# Side-chain edits in a minibinder against a hemerythrin-like protein

The site on this target, a hemerythrin-like domain-containing protein from Actinomycetes, posed a problem of mixed chemistry. Its helices displayed small aliphatic side chains and aromatic rings among several arginines, so the 64-residue, three-helix binder had to cover nonpolar surface while accommodating positive charge. No binder described here was made or assayed, and all structures and binding effects were computed.

Target sequence: MTTTQQDQDVIELLCDQHNEIKSLFAEVRSTTGEDRKHAFHQLVRLLAVHESAEELIVHPASRHDASDAVVDACLHEENEAKRELTNLYALGTDAHDFDEVFAAFERKVIAHATHEEQQEFPVLRRNTDPAKLRRMAGAVRAAEAVAPTRPHAGMGESAKTMVLVGPPMAIFDRTRDAVRDWHRKANR

Starting binder sequence: SESYEEIYGIEGVEEAIEDLPKFLTKEEKEKLESLADKVESEEDQKKFVAYLISLFQKHFVYGN

A model of the two together, with the target as the first chain:
């Protein structure tokens, strides 16, 4: 029988997401036109929800167990990445300088992921029991499903503002419906 | 191509929500259910999301 997702701890989940992010960066680099635009939008969505869950769940837990300096550095890096991503989104994948700006952005994101994996996650793992790490994976998944994503409704709007909106309606509806279904499952 | 649902596996998200009531007080469960039932606007969506996240933080981040 396969291991359920409840056996995965939060650090394993986040590292898997870092690998998915790296794969999307590679896909954007290796494509053009509509394929690139699609891959870039997928990358934007993954980064937005991944970093939101880190800010909501992971960094608060690390601050309790790790030095404030490590967490503050990670939060600073995430804020810089959000600004650069806003610029990339406004620039557009067809711009002549997209490749250069994108490569610089990629280097910062990968360096940030490396900092987390080398400096934050080992402390979190050392100071948090395995059962809590597994529960935190569930919390991260839920936070990602409902976290504000980077705006898509900003087409035709000023490029200076990236408006955070709620999750895609389909994901929101399914999350809300899962809560509403508690009564049926409780009566089984 | 990949979608948000494909990247995260919507079943994993639904499983996490299904398990959440095991950690909630009766009052917390009832409030979240009430917010879920009353969603009509974007503001209602934000209220539901904010409370849901606060419950995960309370029980899975700040709790022992």
């Amino acid at each position: 029988m396969t291991t359920t997702q409840q056996d995965q701890d939060v650090i394993e989940l986040l590292c898997d997401q870092h690998n998915e992010i790296k794969s999307l960066f590679a896909e954007v680099r290796s494509t053009t036109g509509e394929d690139r635009k699609h891959a870039f939008h997928q990358l934007v969505r993954l980064l937005a929800v991944h970093e939101s869950a880190e800010e909501l769940i992971v960094h608060p837990a690390s601050r309790h167990d790790a030095s404030d300096a490590v967490v503050d550095a990670c939060l600073h890096e995430e804020n810089e990445a959000k600004r650069e991503l806003t610029n990339l989104y406004a620039l557009g994948t067809d711009a002549h300088d997209f490749d250069e700006v994108f490569a610089a952005f990629e280097r910062k994101v990968i360096a940030h992921a490396t900092h987390e994996e080398q400096q934050e996650f080992p402390v979190l793992r050392r100071n948090t029991d395995p059962a809590k790490l597994r529960r935190m994976a569930g919390a991260v998944r839920a936070a990602e499903a409902v976290a504000p994503t980077r705006p898509h409704a900003g087409m035709g709007e000023s490029a200076k503002t990236m408006v955070l909106v709620g999750p895609p309606m389909a994901i929101f509806d399914r999350t809300r419906d899962a809560v509403r279904d508690w009564h049926r499952k409780a009566n089984r | 191509s990949e979608s948000y649902e494909e990247i995260y596996g919507i079943e994993g998200v639904e499983e996490a929500i299904e398990d959440l009531p095991k950690f909630l007080t009766k009052e917390e469960k009832e409030k979240l259910e009430s917010l879920a039932d009353k969603v009509e606007s974007e503001e209602d969506q934000k209220k539901f999301v904010a409370y849901l996240i606060s419950l995960f933080q309370k029980h899975f981040v700040y709790g022992n």

Each mutant was built on and compared with the template, the best design up to that point. Edits always refer to binder positions.

(1) The starting binder was changed by P21K + F60I, and a large enhancement of predicted binding followed. In helix 3, F60 had lain against target R135 and A139, whereas I60 met R135 and M136. K21 kept the proline's contact with target W182 and restored a backbone NH, which may have suited helix 1. The contributions were not separated, and both edits entered the template.

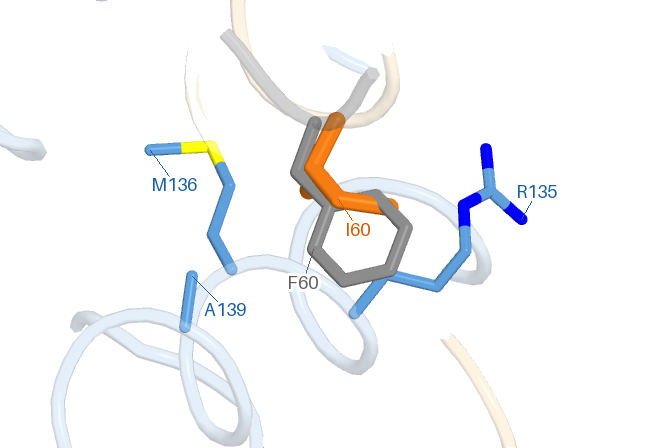
F60I beside target R135, M136 and A139, with the old side chain gray, the new one orange and target residues blue. Throughout, dashed lines are the polar contacts of just the one model drawn; only those that persist from model to model count as bonds in the text.

(2) Incorporating A36T + V61M sharply reduced predicted affinity. In helix 2, T36 reached target R176 and traded packing against R180 for a backbone hydrogen bond. M61 exchanged target P60 for M136, and binder D37 lost its salt bridge to target R180. Either larger side chain may have disturbed a close fit, and neither was kept.

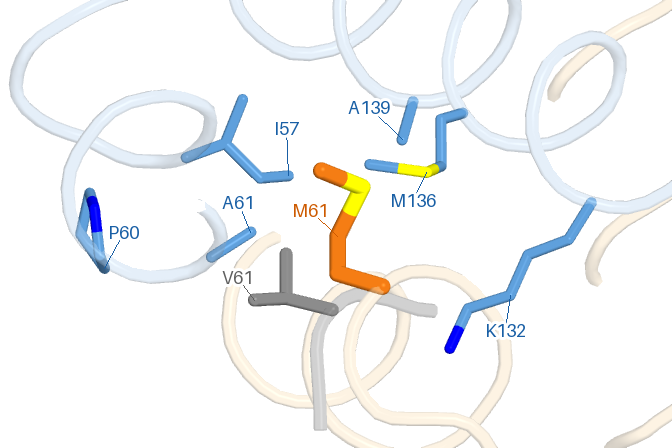
V61M among target I57, P60, A61, K132 and M136.

(3) The binder with I10M + E14D was predicted to outbind the template, and replaced it. I10 had touched target A145 and I171, while M10 lay along R174, whose aliphatic stem could suit a flexible thioether. D14 preserved the salt bridge to target R174 but gave up the glutamate's contact with A178.

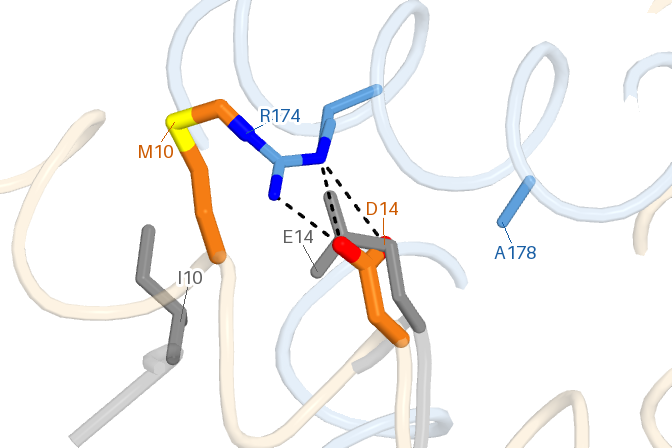
I10M + E14D near target R174 and A178, with the old binder superposed on the new pose.

(4) The edits E18Y + I53F brought a large impairment of modelled binding and were discarded. E18 had made a hydrogen bond to target W182 and a salt bridge to K185; the tyrosine instead rested against W182 and hydrogen-bonded to target R188. F53 left target L56 for A142 while keeping A143 and V146. The lost charge pair or crowding by the phenyl ring could have been responsible.

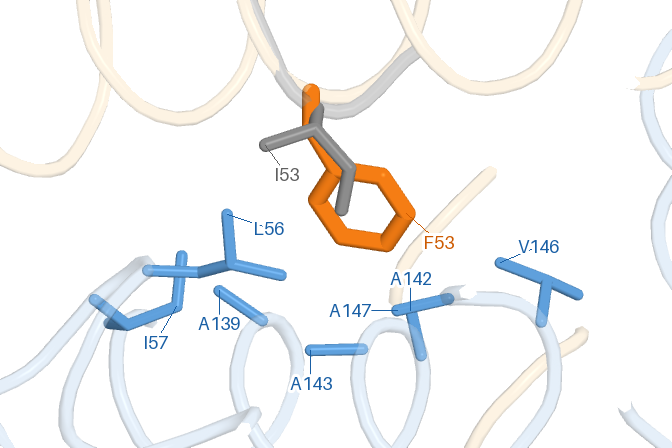
I53F with target L56, A142, A143 and V146.

(5) Introducing V13M + V61Y greatly lowered expected affinity, and the template stood. V13 had contacted target R141, A145 and T175, and V61 had nestled against target I57, P60 and A61. The mutant could not be placed reliably on the target, so its contacts were unknown. One or both valine sites plausibly lacked room for a larger residue.

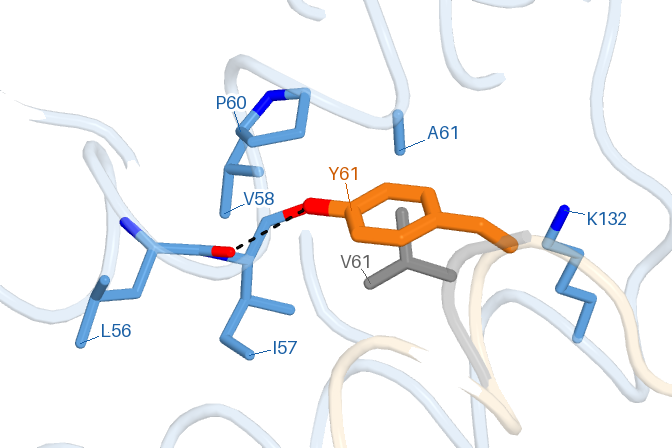
V61Y near target I57, P60, A61 and K132.

(6) The mutant carrying A36L + Y62W underperformed the template in predicted binding and was set aside. L36 reached target F172 but lost the alanine's contact with R180 and its backbone hydrogen bond to R176. W62 added target P60 to the existing contact with H64. As in mutant 2, the result was consistent with a preference for a small residue at position 36, although neither mutant isolated it.

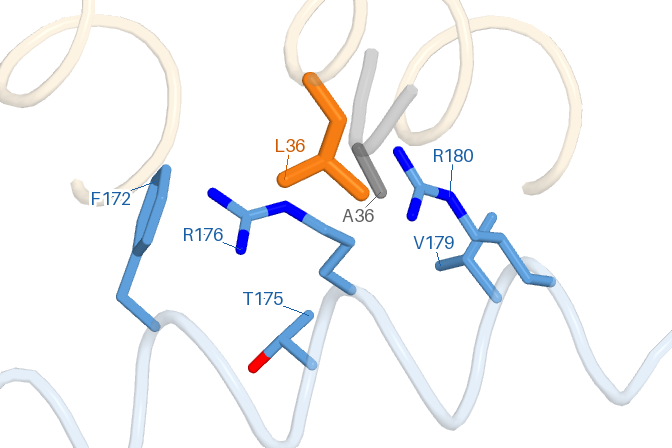
A36L beside target F172, R176, V179 and R180.

(7) Helix 1 was changed by A16V + I17M, and computed binding was severely impaired. V16 touched target A142 as well as G138. M17 retained target T175, A178 and W182 but lost V179, and binder E18 no longer hydrogen-bonded to target W182. The branched isoleucine may have fitted this surface better, or the valine may have displaced the helix. Both edits were dropped.

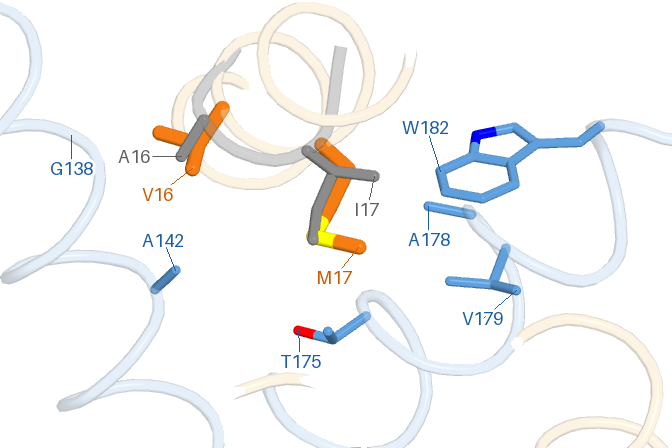
A16V + I17M with target G138, A142, T175, A178, V179 and W182.

(8) Incorporating E5Q + D14A did not appreciably alter predicted affinity, so the template was retained. Binder residue 5 only grazed target I171 in either form. A14 gave up the salt bridge to target R174 and merely brushed A178, suggesting that the aspartate's ion pair had offered little net advantage over a helix-favoring alanine.

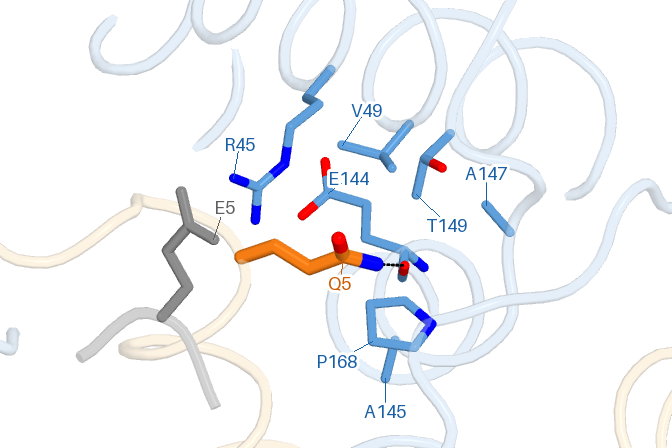
E5Q near target R45, V49, E144 and P168, with the old binder overlaid on the new pose.

(9) The binder with E15G + F48L fell far short of the template in modelled binding and was not pursued. F48 had spanned target F172, R176 and V179. The leucine no longer reached V179, and neither did binder I17. G15 lost only marginal contacts with target Q5 and Q6, but glycine could also have destabilized helix 1.

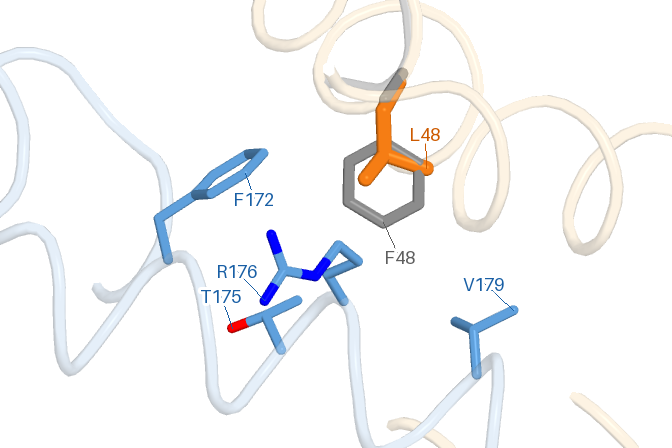
F48L against target F172, T175, R176 and V179.

(10) The single edit V49I had essentially no net effect on predicted binding. I49 kept the valine's contacts with target V146 and F172 and added P167. The extra carbon appeared to be tolerated without benefit, and valine remained in the template.

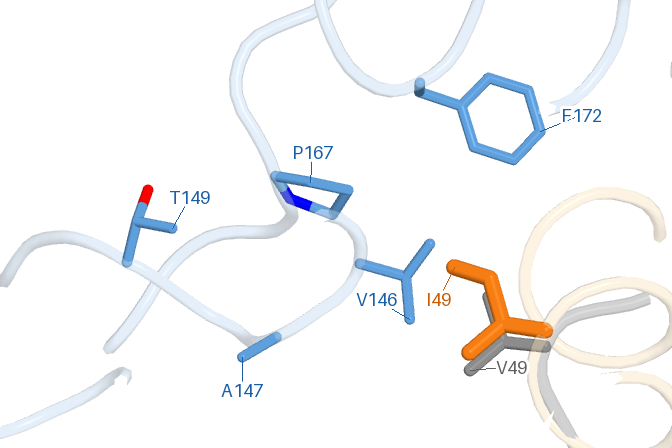
V49I beside target V146, P167 and F172.

(11) Introducing F48L + I60F strongly reduced computed affinity, and neither edit was kept. Binder L48 and I17 again lost target V179, while F60 shifted from target M136 back to A139. Two large losses sharing F48L implicated the missing ring at position 48, though the reversion at position 60 may have contributed.

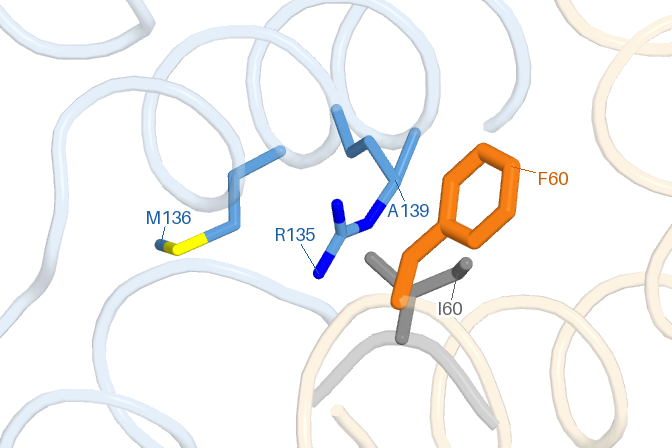
I60F beside target R135, M136 and A139.

(12) The I17M + V49L mutant was predicted to bind far more weakly than the template, which stayed unchanged. M17 held target T175 and W182 but lost A178 and V179, and the hydrogen bond from binder E18 to target W182 disappeared again. L49 touched the same residues as the tolerated I49. Together with mutant 7, this made M17 the likelier cause.

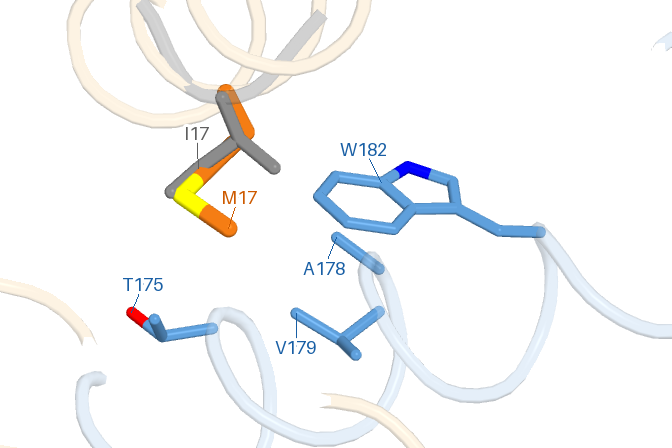
I17M among target T175, A178, V179 and W182.

(13) The binder was changed by D14E alone, and predicted binding was enhanced. Both acids formed a salt bridge with target R174, and binder I17 lost contact with target V179, so the contacts did not explain the gain. Glutamate's longer reach or greater helix propensity may have helped. E14 was carried forward, and its advantage suggested that I10M had driven the improvement in mutant 3.

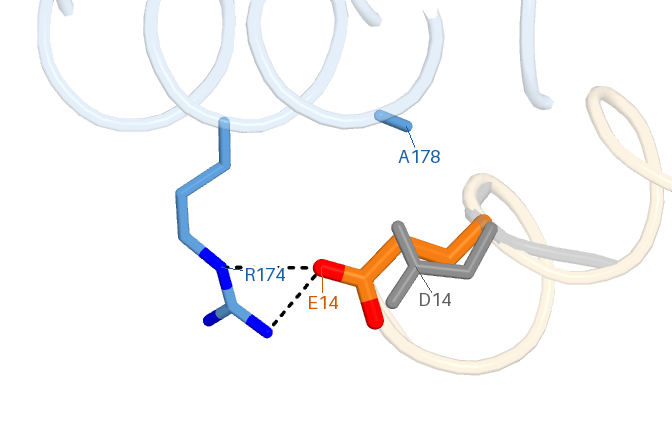
D14E with target R174 and A178.

(14) Incorporating Y8Q + L52F boosted predicted affinity, and both edits joined the template. L52 had only skimmed target V146 and T175, whereas F52 packed against both and against A142 and V179, bridging two target helices. Binder residue 8 remained peripheral, near target R141, and binder I17 lost target A178. Filling of spare nonpolar space by the ring was the likeliest explanation, although L52F was not examined alone.

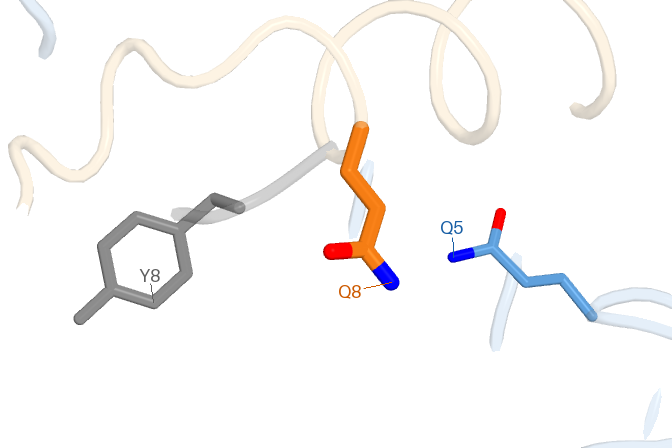
Y8Q and target Q5, with the old binder superposed on the new pose.

(15) The binder with E33L + F48E greatly underperformed the template in predicted binding and was rejected. E33 had contacted target W182 and H183 and hydrogen-bonded to the backbone of the latter, which a leucine side chain cannot do. No dependable model of the new complex emerged. Placing a carboxylate where F48 had covered target F172 and V179 was probably costly, despite the nearby R176.

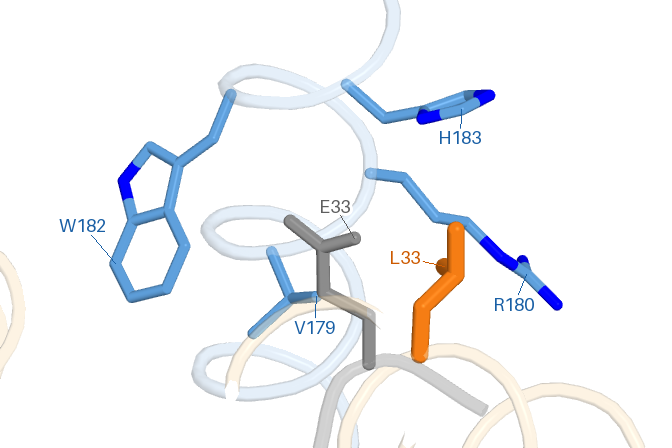
E33L near target V179, R180, W182 and H183.

The best design overall was mutant 14, which differed from the start by Y8Q + I10M + P21K + L52F + F60I and was predicted to bind far better.

Final binder sequence: SESYEEIQGMEGVEEAIEDLKKFLTKEEKEKLESLADKVESEEDQKKFVAYFISLFQKHIVYGN

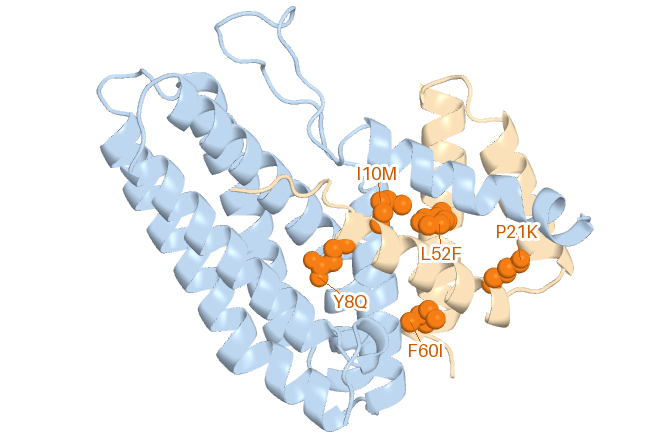
The final complex, with the target pale blue, the binder pale orange and side chains that differ from the start as orange spheres.

For this target, the predictions favored a closely fitted hydrophobic core: aromatic binder residues at 48 and 52 over target F172, V179 and V146, and a branched isoleucine at 17 against target T175 and W182. Compact side chains accompanied the better designs at binder V13, A16, A36, I53, I60 and V61, while position 49 accepted valine or isoleucine. Around this core, the predictions favored binder M10 and E14 beside target R174, and binder E18, K21 and E33 beside target W182. They disfavored shrinking or charging position 48, methionine at 17, and added bulk at the compact positions, although these preferences were inferred from paired edits.